Engineer: The surface our minibinder covers is a patch of loops beside a short stretch of strand, on a variant SH3 domain-containing protein from Paenibacillus.

The target sequence is: MKQYKVVYPHLSNYPDPIVLAIGDVVIYGREDTEFPNWIFCEAIHSKKRGWVPKQILSKPTEENKATVLAHYSAYELTVTPGMLVEKEFELNEWSFVHTTHGEKGWVPNRVLVIRLGENDHIKRSKREVRTYDNNV

The starting binder, 79 residues long, is: SGEESFKEAKEELREAKEELPEGYTLEVVVFILDEEGFIKRVKQMEAPKEDIEEVMEELVEIYEEDPSLDAVVVIRGIQ

A model of the two together, with the target as the first chain:
């Protein structure tokens, strides 16, 4: 796992986040204008609402219903500059991370920078990106 | 459950690869889920035919290493 340092604060906005299991049905709502590919959904069973990554939703029917393809929690992690986190995965400009104390949740990518080790010195210009999705 | 999901994921990729015009790429997301359904790995790509074939081979290897996993492929579009 890669370690990141928090450089901007993020305050969690949802104390009771939407939580979804595989096979749950949601009402497929609007797409977020700030972060593309986040869909505002309402879970039919619980009536909870929240932002869900488009990738974990089936194609919506003509009645705007979609099936959940992976277990999901919308819980956002409150973080402050200087905190260290490990990124588990990312979707749509947000990362699902955990702290050194084991707390997990979403933070926007913009609050994170990769923490360079003593041997991870040097990028030659602006960020050079290999487009590999290397998972261990 | 894992065997069936990996077979379905591979078949969906094979069909999409065959329909993909030359010079175009497939926008695809691959989820690897644990047996409880939580995301363990995500691979998101814009893939030409050659890269799709590599993903299909990778799915075989992932399943052989841990048959308890599930795979879900989501085709987002063609570019």
């Amino acid at each position: 796992m890669k370690q990141y340092k928090v450089v901007y604060p993020h305050l969690s906005n949802y104390p009771d986040p939407i939580v979804l299991a595989i096979g749950d049905v949601v009402i497929y709502g609007r797409e977020d204008t700030e972060f593309p590919n986040w869909i505002f959904c309402e879970a039919i069973h619980s009536k909870k609402r929240g932002w869900v990554p488009k990738q974990i939703l089936s194609k919506p029917t003509e009645e705007n219903k979609a099936t959940v393809l992976a277990h999901y929690s919308a819980y956002e992690l409150t973080v402050t500059p200087g905190m260290l986190v490990e990124k588990e995965f990312e979707l749509n400009e947000w990362s699902f991370v955990h702290t050194t104390h084991g707390e997990k949740g979403w933070v926007p990518n913009r609050v994170l920078v990769i923490r360079l080790g003593e041997n991870d010195h040097i990028k030659r210009s602006k960020r050079e990106v290999r487009t590999y999705d290397n998972n261990v | 459950s894992g065997e069936e999901s990996f077979k379905e994921a591979k078949e969906e990729l094979r069909e999409a690869k065959e329909e993909l015009p030359e010079g175009y790429t497939l926008e695809v997301v691959v989820f690897i889920l644990d047996e409880e359904g939580f995301i363990k790995r995500v691979k998101q790509m814009e893939a030409p035919k050659e890269d799709i074939e590599e993903v299909m081979e990778e799915l075989v290897e992932i399943y052989e290493e841990d048959p308890s996993l599930d795979a879900v492929v989501v085709i987002r579009g063609i570019q």

How do the two meet?

Analyst: The binder's V29 rests against target Q55, its F31 against Q55 and I56, and its Q44 hydrogen-bonds to Q55. A binder loop holds target H71 through the backbones of E36 and G37 and the side chain of F38. Binder I39 lies across target A70 and F89, binder V42 also meets F89, and binder R76 sits near target K54. All structures and binding effects here are computed estimates, which only experiments could confirm.

Engineer: Call the best design so far the incumbent, and compare each binder mutant with it. What does R76M do, in the third strand?

Analyst: It is predicted to boost binding greatly. The arginine puts a positive charge beside that of target K54, whereas methionine nestles against K54 and Q55. Binder F31 also gains contact with target L91. The likely benefit is that repulsion gives way to packing, since lysine has a long hydrocarbon stem below its charge. This mutant becomes the incumbent.

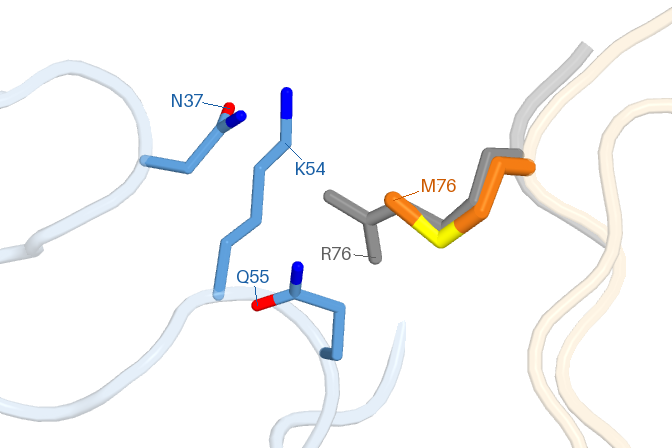
R76M, with the old side chain in gray, the new one in orange, and target N37, K54 and Q55 in blue. These views use one predicted model apiece and draw its polar contacts as dashes; the description keeps to bonds found in a majority of the models.

Engineer: What about E46M, in the second strand?

Analyst: That is predicted to be neutral. Neither glutamate nor methionine keeps a lasting contact with the target, so the added hydrophobic surface apparently has no partner. The incumbent stays.

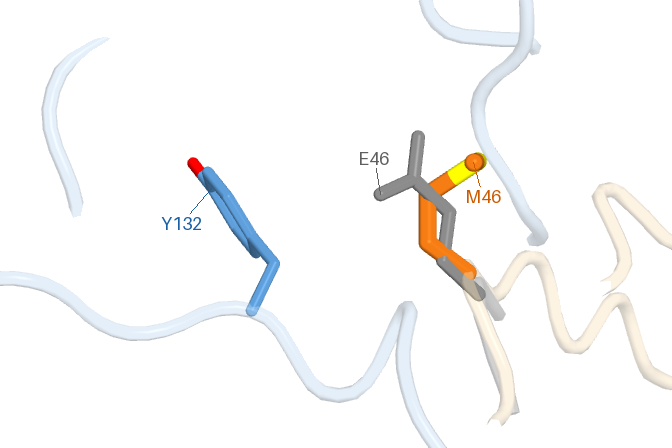
E46M, shown with target Y132.

Engineer: And I39V, in the loop?

Analyst: The modelled interface deteriorates sharply. Isoleucine spans target A70 and F89, but valine, one carbon smaller, reaches only F89. Bridging the target's loop and strand seems to matter, and I39 is retained.

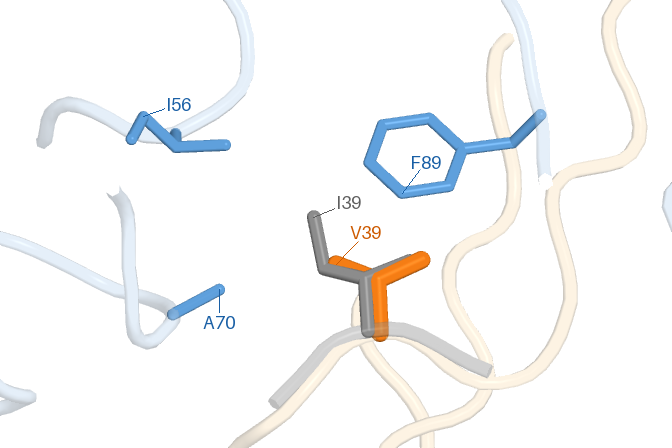
I39V beside target I56, A70 and F89.

Engineer: How does the loop take F38Y+I39E?

Analyst: This mutant is expected to be a far weaker binder and is dropped. In the incumbent, F38 leans on target H71 and I39 on target A70 and F89, but the mutant cannot be placed reliably. A charge on that nonpolar patch is a plausible cause, though the two mutations cannot be separated.

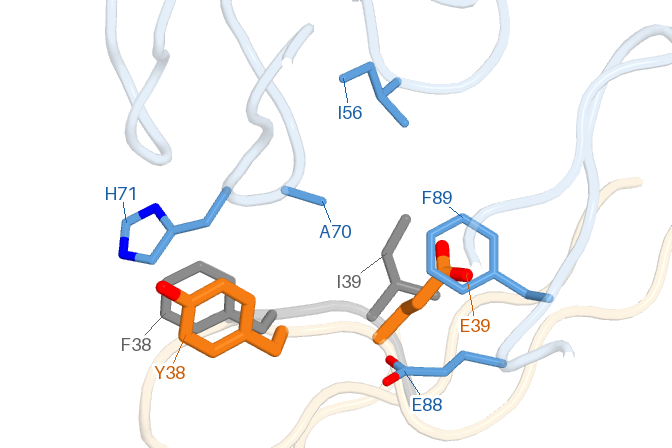
F38Y+I39E laid onto the incumbent's pose, with target A70, H71 and F89.

Engineer: What of I39M+K40R, where the loop enters the second strand?

Analyst: The pair is predicted to be strongly deleterious, so the incumbent stands. Beforehand, I39 bridges target A70 and F89 and K40 grazes target E88. Afterwards, the binding geometry is too uncertain to read. Methionine may fit less well than branched isoleucine, but the arginine could share the blame.

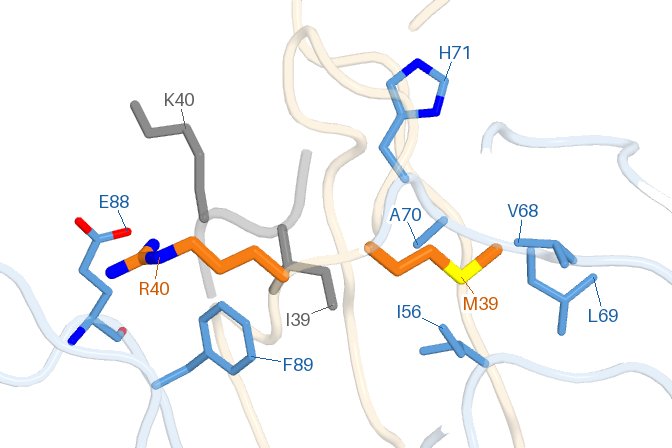
I39M+K40R superimposed on the incumbent's pose, with target A70, E88 and F89.

Engineer: Further along that strand, what does Q44D do?

Analyst: Predicted binding is essentially unchanged. Glutamine bonds to target Q55 and lies against Y132, while the shorter aspartate only brushes target L91 and R130. Binder V74 settles against Q55, which may compensate. The mutation is not carried forward.

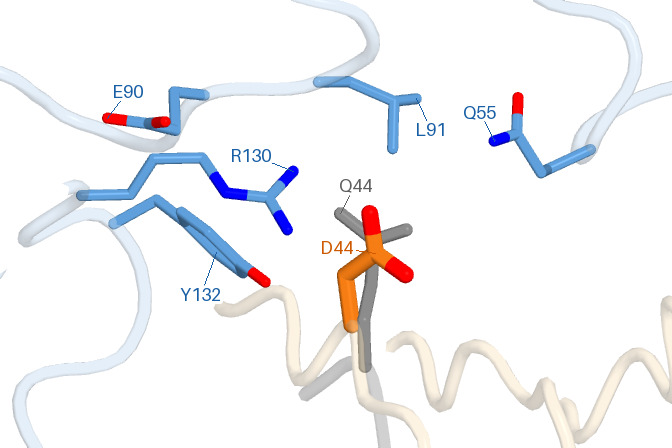
Q44D among target Q55, L91, R130 and Y132.

Engineer: And V74G, in the third strand?

Analyst: It is predicted to weaken binding severely. Valine lightly touches target Q55 and L69, and glycine holds neither. Binder V72 picks up L69, but binder Q44 loses its bond to Q55. Such light contacts hardly explain the size of the loss, so glycine may also loosen the strand or leave a cavity. V74 stays.

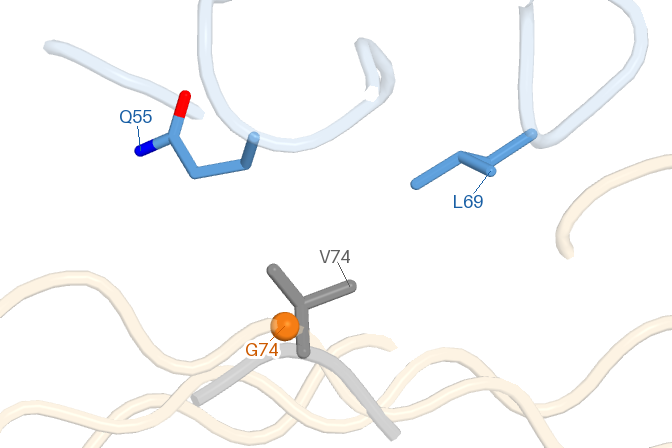
V74G near target Q55 and L69.

Engineer: What happens with the charge reversal E36K, in the loop?

Analyst: The modelled interface improves, and this mutant is the new incumbent. The backbone bond from E36 to target H71 disappears, and lysine finds no regular partner. Meanwhile binder Q44 moves its hydrogen bond from target Q55 to the backbone of target E90. These contacts don't clearly explain the gain, and a longer-range charge effect is only a possibility.

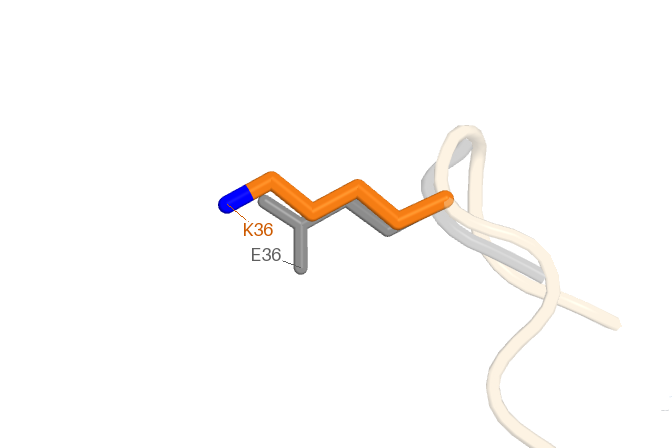
E36K, with no target residue close enough to be drawn.

Engineer: With K36 in place, how does I39V fare?

Analyst: Again it is predicted to diminish binding greatly. Valine keeps target F89 and loses A70, and this time the binder shifts position. The same loss in two backgrounds supports the idea that isoleucine's reach is needed, and I39 remains.

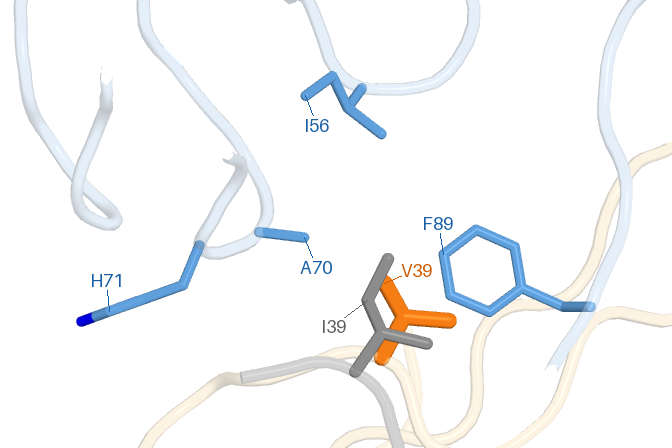
I39V with target I56, A70, H71 and F89.

Engineer: What about Q44V?

Analyst: A much weaker binder is expected, and it is set aside. Valine's side chain cannot replace glutamine's hydrogen bond to the backbone of target E90, and no dependable arrangement of the complex emerges. Since aspartate is tolerated in the earlier background, the trouble may be lost polarity more than any one bond.

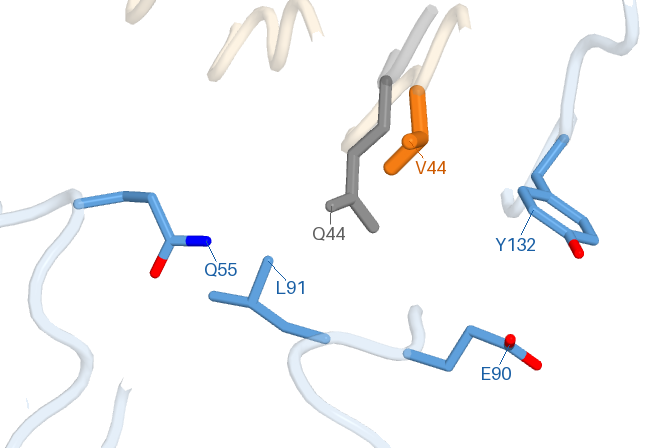
Q44V alongside target Q55, E90, L91 and Y132.

Engineer: In the first strand, what does F31H do?

Analyst: The modelled interface deteriorates badly. Phenylalanine covers target Q55, I56 and L91. Histidine stays against Q55 and bonds to its backbone, but gives up both hydrophobic partners. Binder Q44 also switches from target E90 back to Q55. A new hydrogen bond apparently cannot repay the lost nonpolar packing, so F31 is kept.

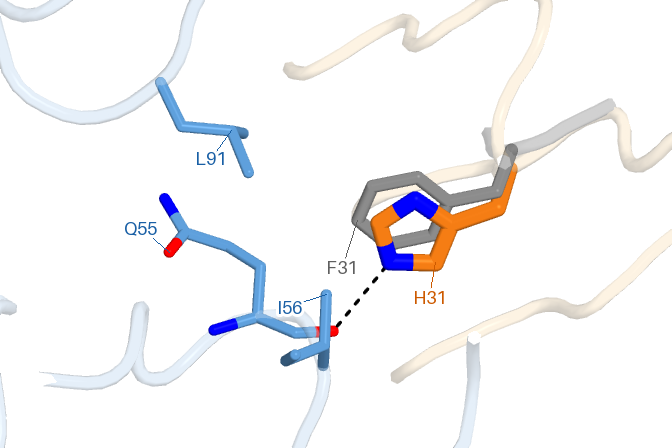
F31H facing target Q55, I56 and L91.

Engineer: And Q44D+M76R, across the second and third strands?

Analyst: Together they are predicted to weaken binding greatly, and neither is adopted. Aspartate bonds to target Q55 in place of glutamine's link to E90. Arginine only skims target K54 and Q55, where methionine sits snugly, and binder F31 loses target L91. I suspect the restored positive charge, though this pair alone cannot establish that.

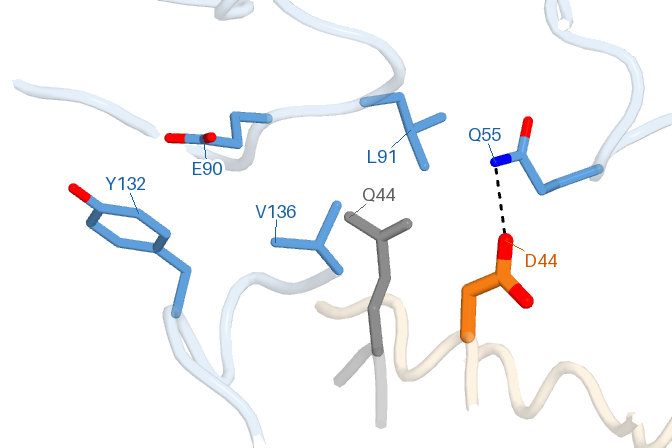
Q44D from the double mutant, with target Q55, E90 and L91.

Engineer: What does Q44D do alone on this incumbent?

Analyst: It is predicted to be neutral. The bond to target E90 gives way to a glancing contact with L91 at no evident cost. That points to M76R as the main liability in the preceding pair. The incumbent keeps Q44.

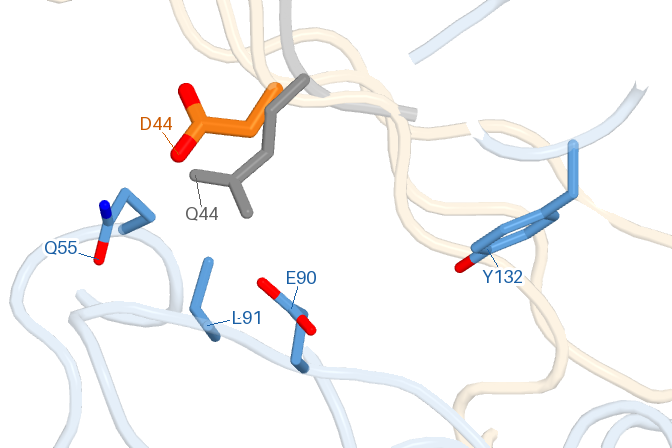
Q44D near target Q55, E90, L91 and Y132.

Engineer: How about E54L, in the second helix?

Analyst: Expected binding stays about level. Neither side chain engages the target consistently. Binder Q44 loses its bond to target E90, another sign that this bond is dispensable. E54 is retained.

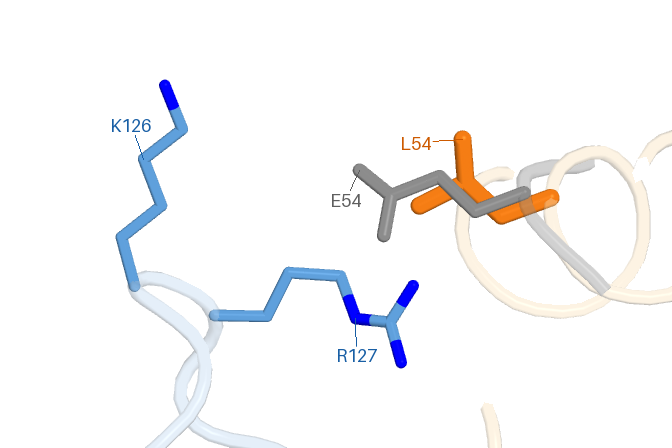
E54L, shown with target K126 and R127.

Engineer: And E58L, one turn along?

Analyst: This too is predicted to be neutral and is left behind. Position 58 has no persistent target contact as glutamate or leucine, and the bond from binder Q44 to target E90 again vanishes without consequence.

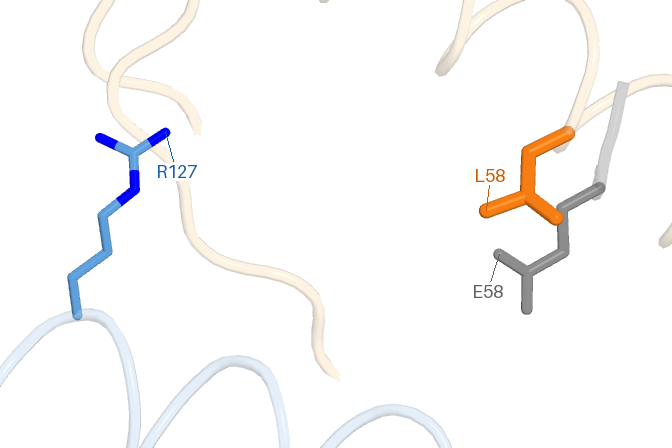
E58L, shown with target R127.

Engineer: Back in the second strand, what does Q44W give?

Analyst: It is predicted to be highly deleterious. Tryptophan forfeits the bond to target E90 and, for all its size, makes only a faint contact with target Q55. With small and large hydrophobic residues both faring poorly and aspartate tolerated, the site seems to prefer a modest polar side chain. Q44 stays.

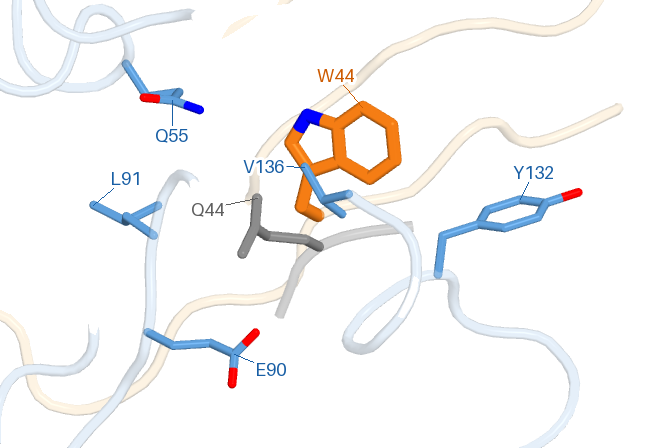
Q44W among target Q55, E90, L91 and Y132.

Engineer: What about E58Q, in the second helix?

Analyst: The modelled interface is about as good as before. Glutamine removes a negative charge but, like glutamate and leucine, forms no stable contact with the target. The incumbent is unchanged.

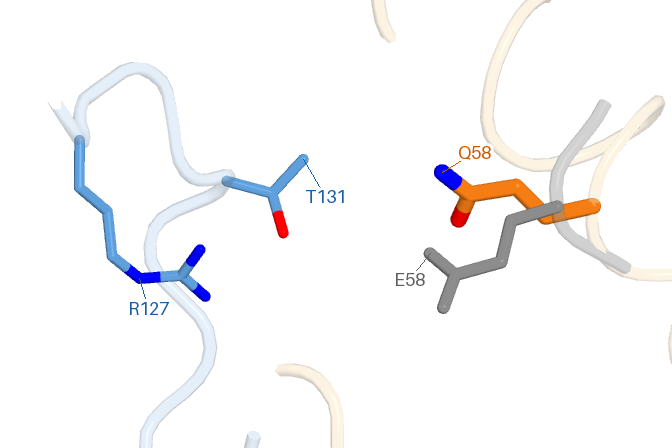
E58Q with target R127 and T131.

Engineer: And F31A, in the first strand?

Analyst: That is predicted to diminish binding steeply and is discarded. Alanine loses the ring's contacts with target Q55, I56 and L91. Binder V42 gains target L91 and binder V74 closes on Q55, apparently without filling the gap. Taken with histidine, this suggests the position needs both bulk and hydrophobicity.

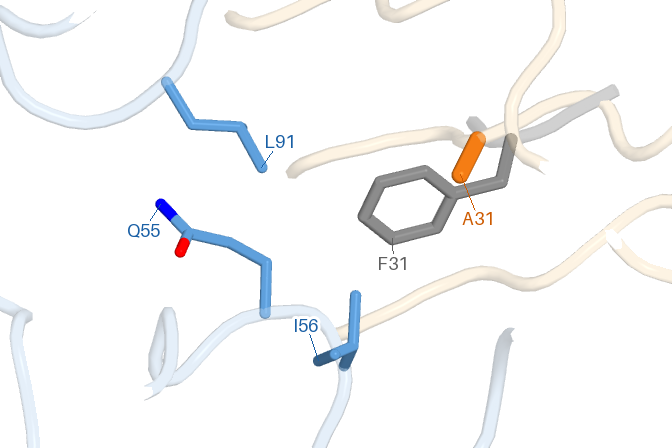
F31A opposite target Q55, I56 and L91.

Engineer: What does F38M+E46D do, in the loop and second strand?

Analyst: It is predicted to strengthen binding and becomes the incumbent. Methionine lies against target H71 as phenylalanine does, while aspartate drops glutamate's marginal contact with target R130. The binder shifts, bringing its V29 onto target L91, and its Q44 trades the backbone of target E90 for hydrogen bonds to the backbone and side chain of N92. The new seating may explain the gain, but neither mutation can be credited alone.

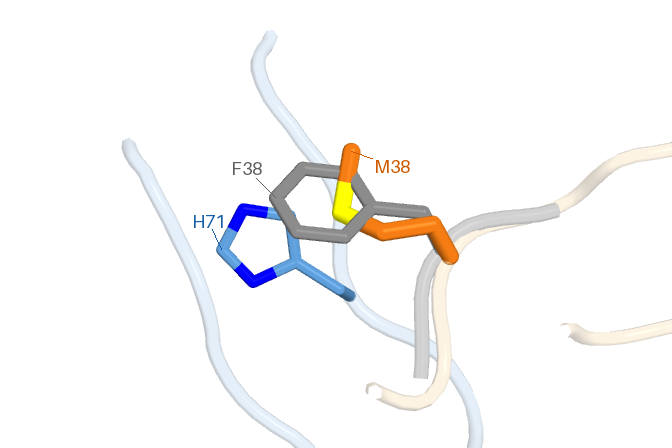
F38M beside target H71.

Engineer: Which design comes out best overall?

Analyst: The one carrying E36K+F38M+E46D+R76M. It is expected to be a far stronger binder than the start, and its interface is modelled with confidence.

Its sequence is: SGEESFKEAKEELREAKEELPEGYTLEVVVFILDEKGMIKRVKQMDAPKEDIEEVMEELVEIYEEDPSLDAVVVIMGIQ

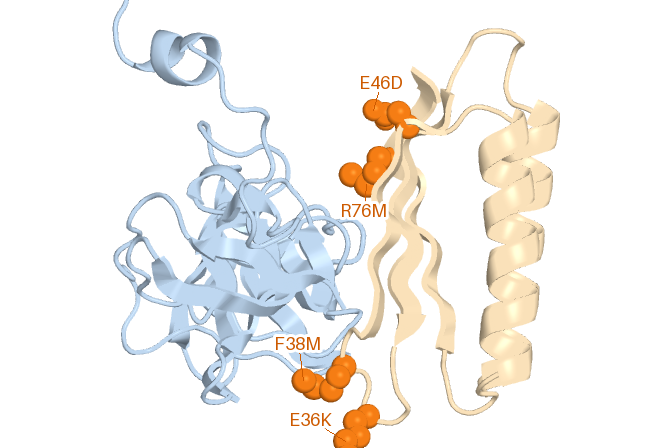
The whole final complex, with the target in pale blue, the binder in pale orange, and side chains that differ from the start as orange spheres.

Engineer: So what does this target want from a binder?

Analyst: The predictions favor a closely fitted hydrophobic face. That means a large nonpolar ring at binder position 31, covering target Q55, I56 and L91, and isoleucine at 39, bridging target A70 and F89. At 76 they favor an uncharged side chain such as methionine against target K54 and Q55. Around these, binder V29 and V74 meet target Q55, binder L33 meets A70, and binder V42 meets F89.

At the edges, the favored design holds target H71 with the G37 backbone and M38, and offers target N92 a polar residue at 44. It also carries lysine at 36, for reasons the contacts leave open.

The predictions argue against shrinking 31 or 39, a polar ring at 31, glycine at 74, valine or tryptophan at 44, and a positive charge beside target K54. The mutations at binder helix positions 54 and 58, which have no steady hold on the target, make little predicted difference.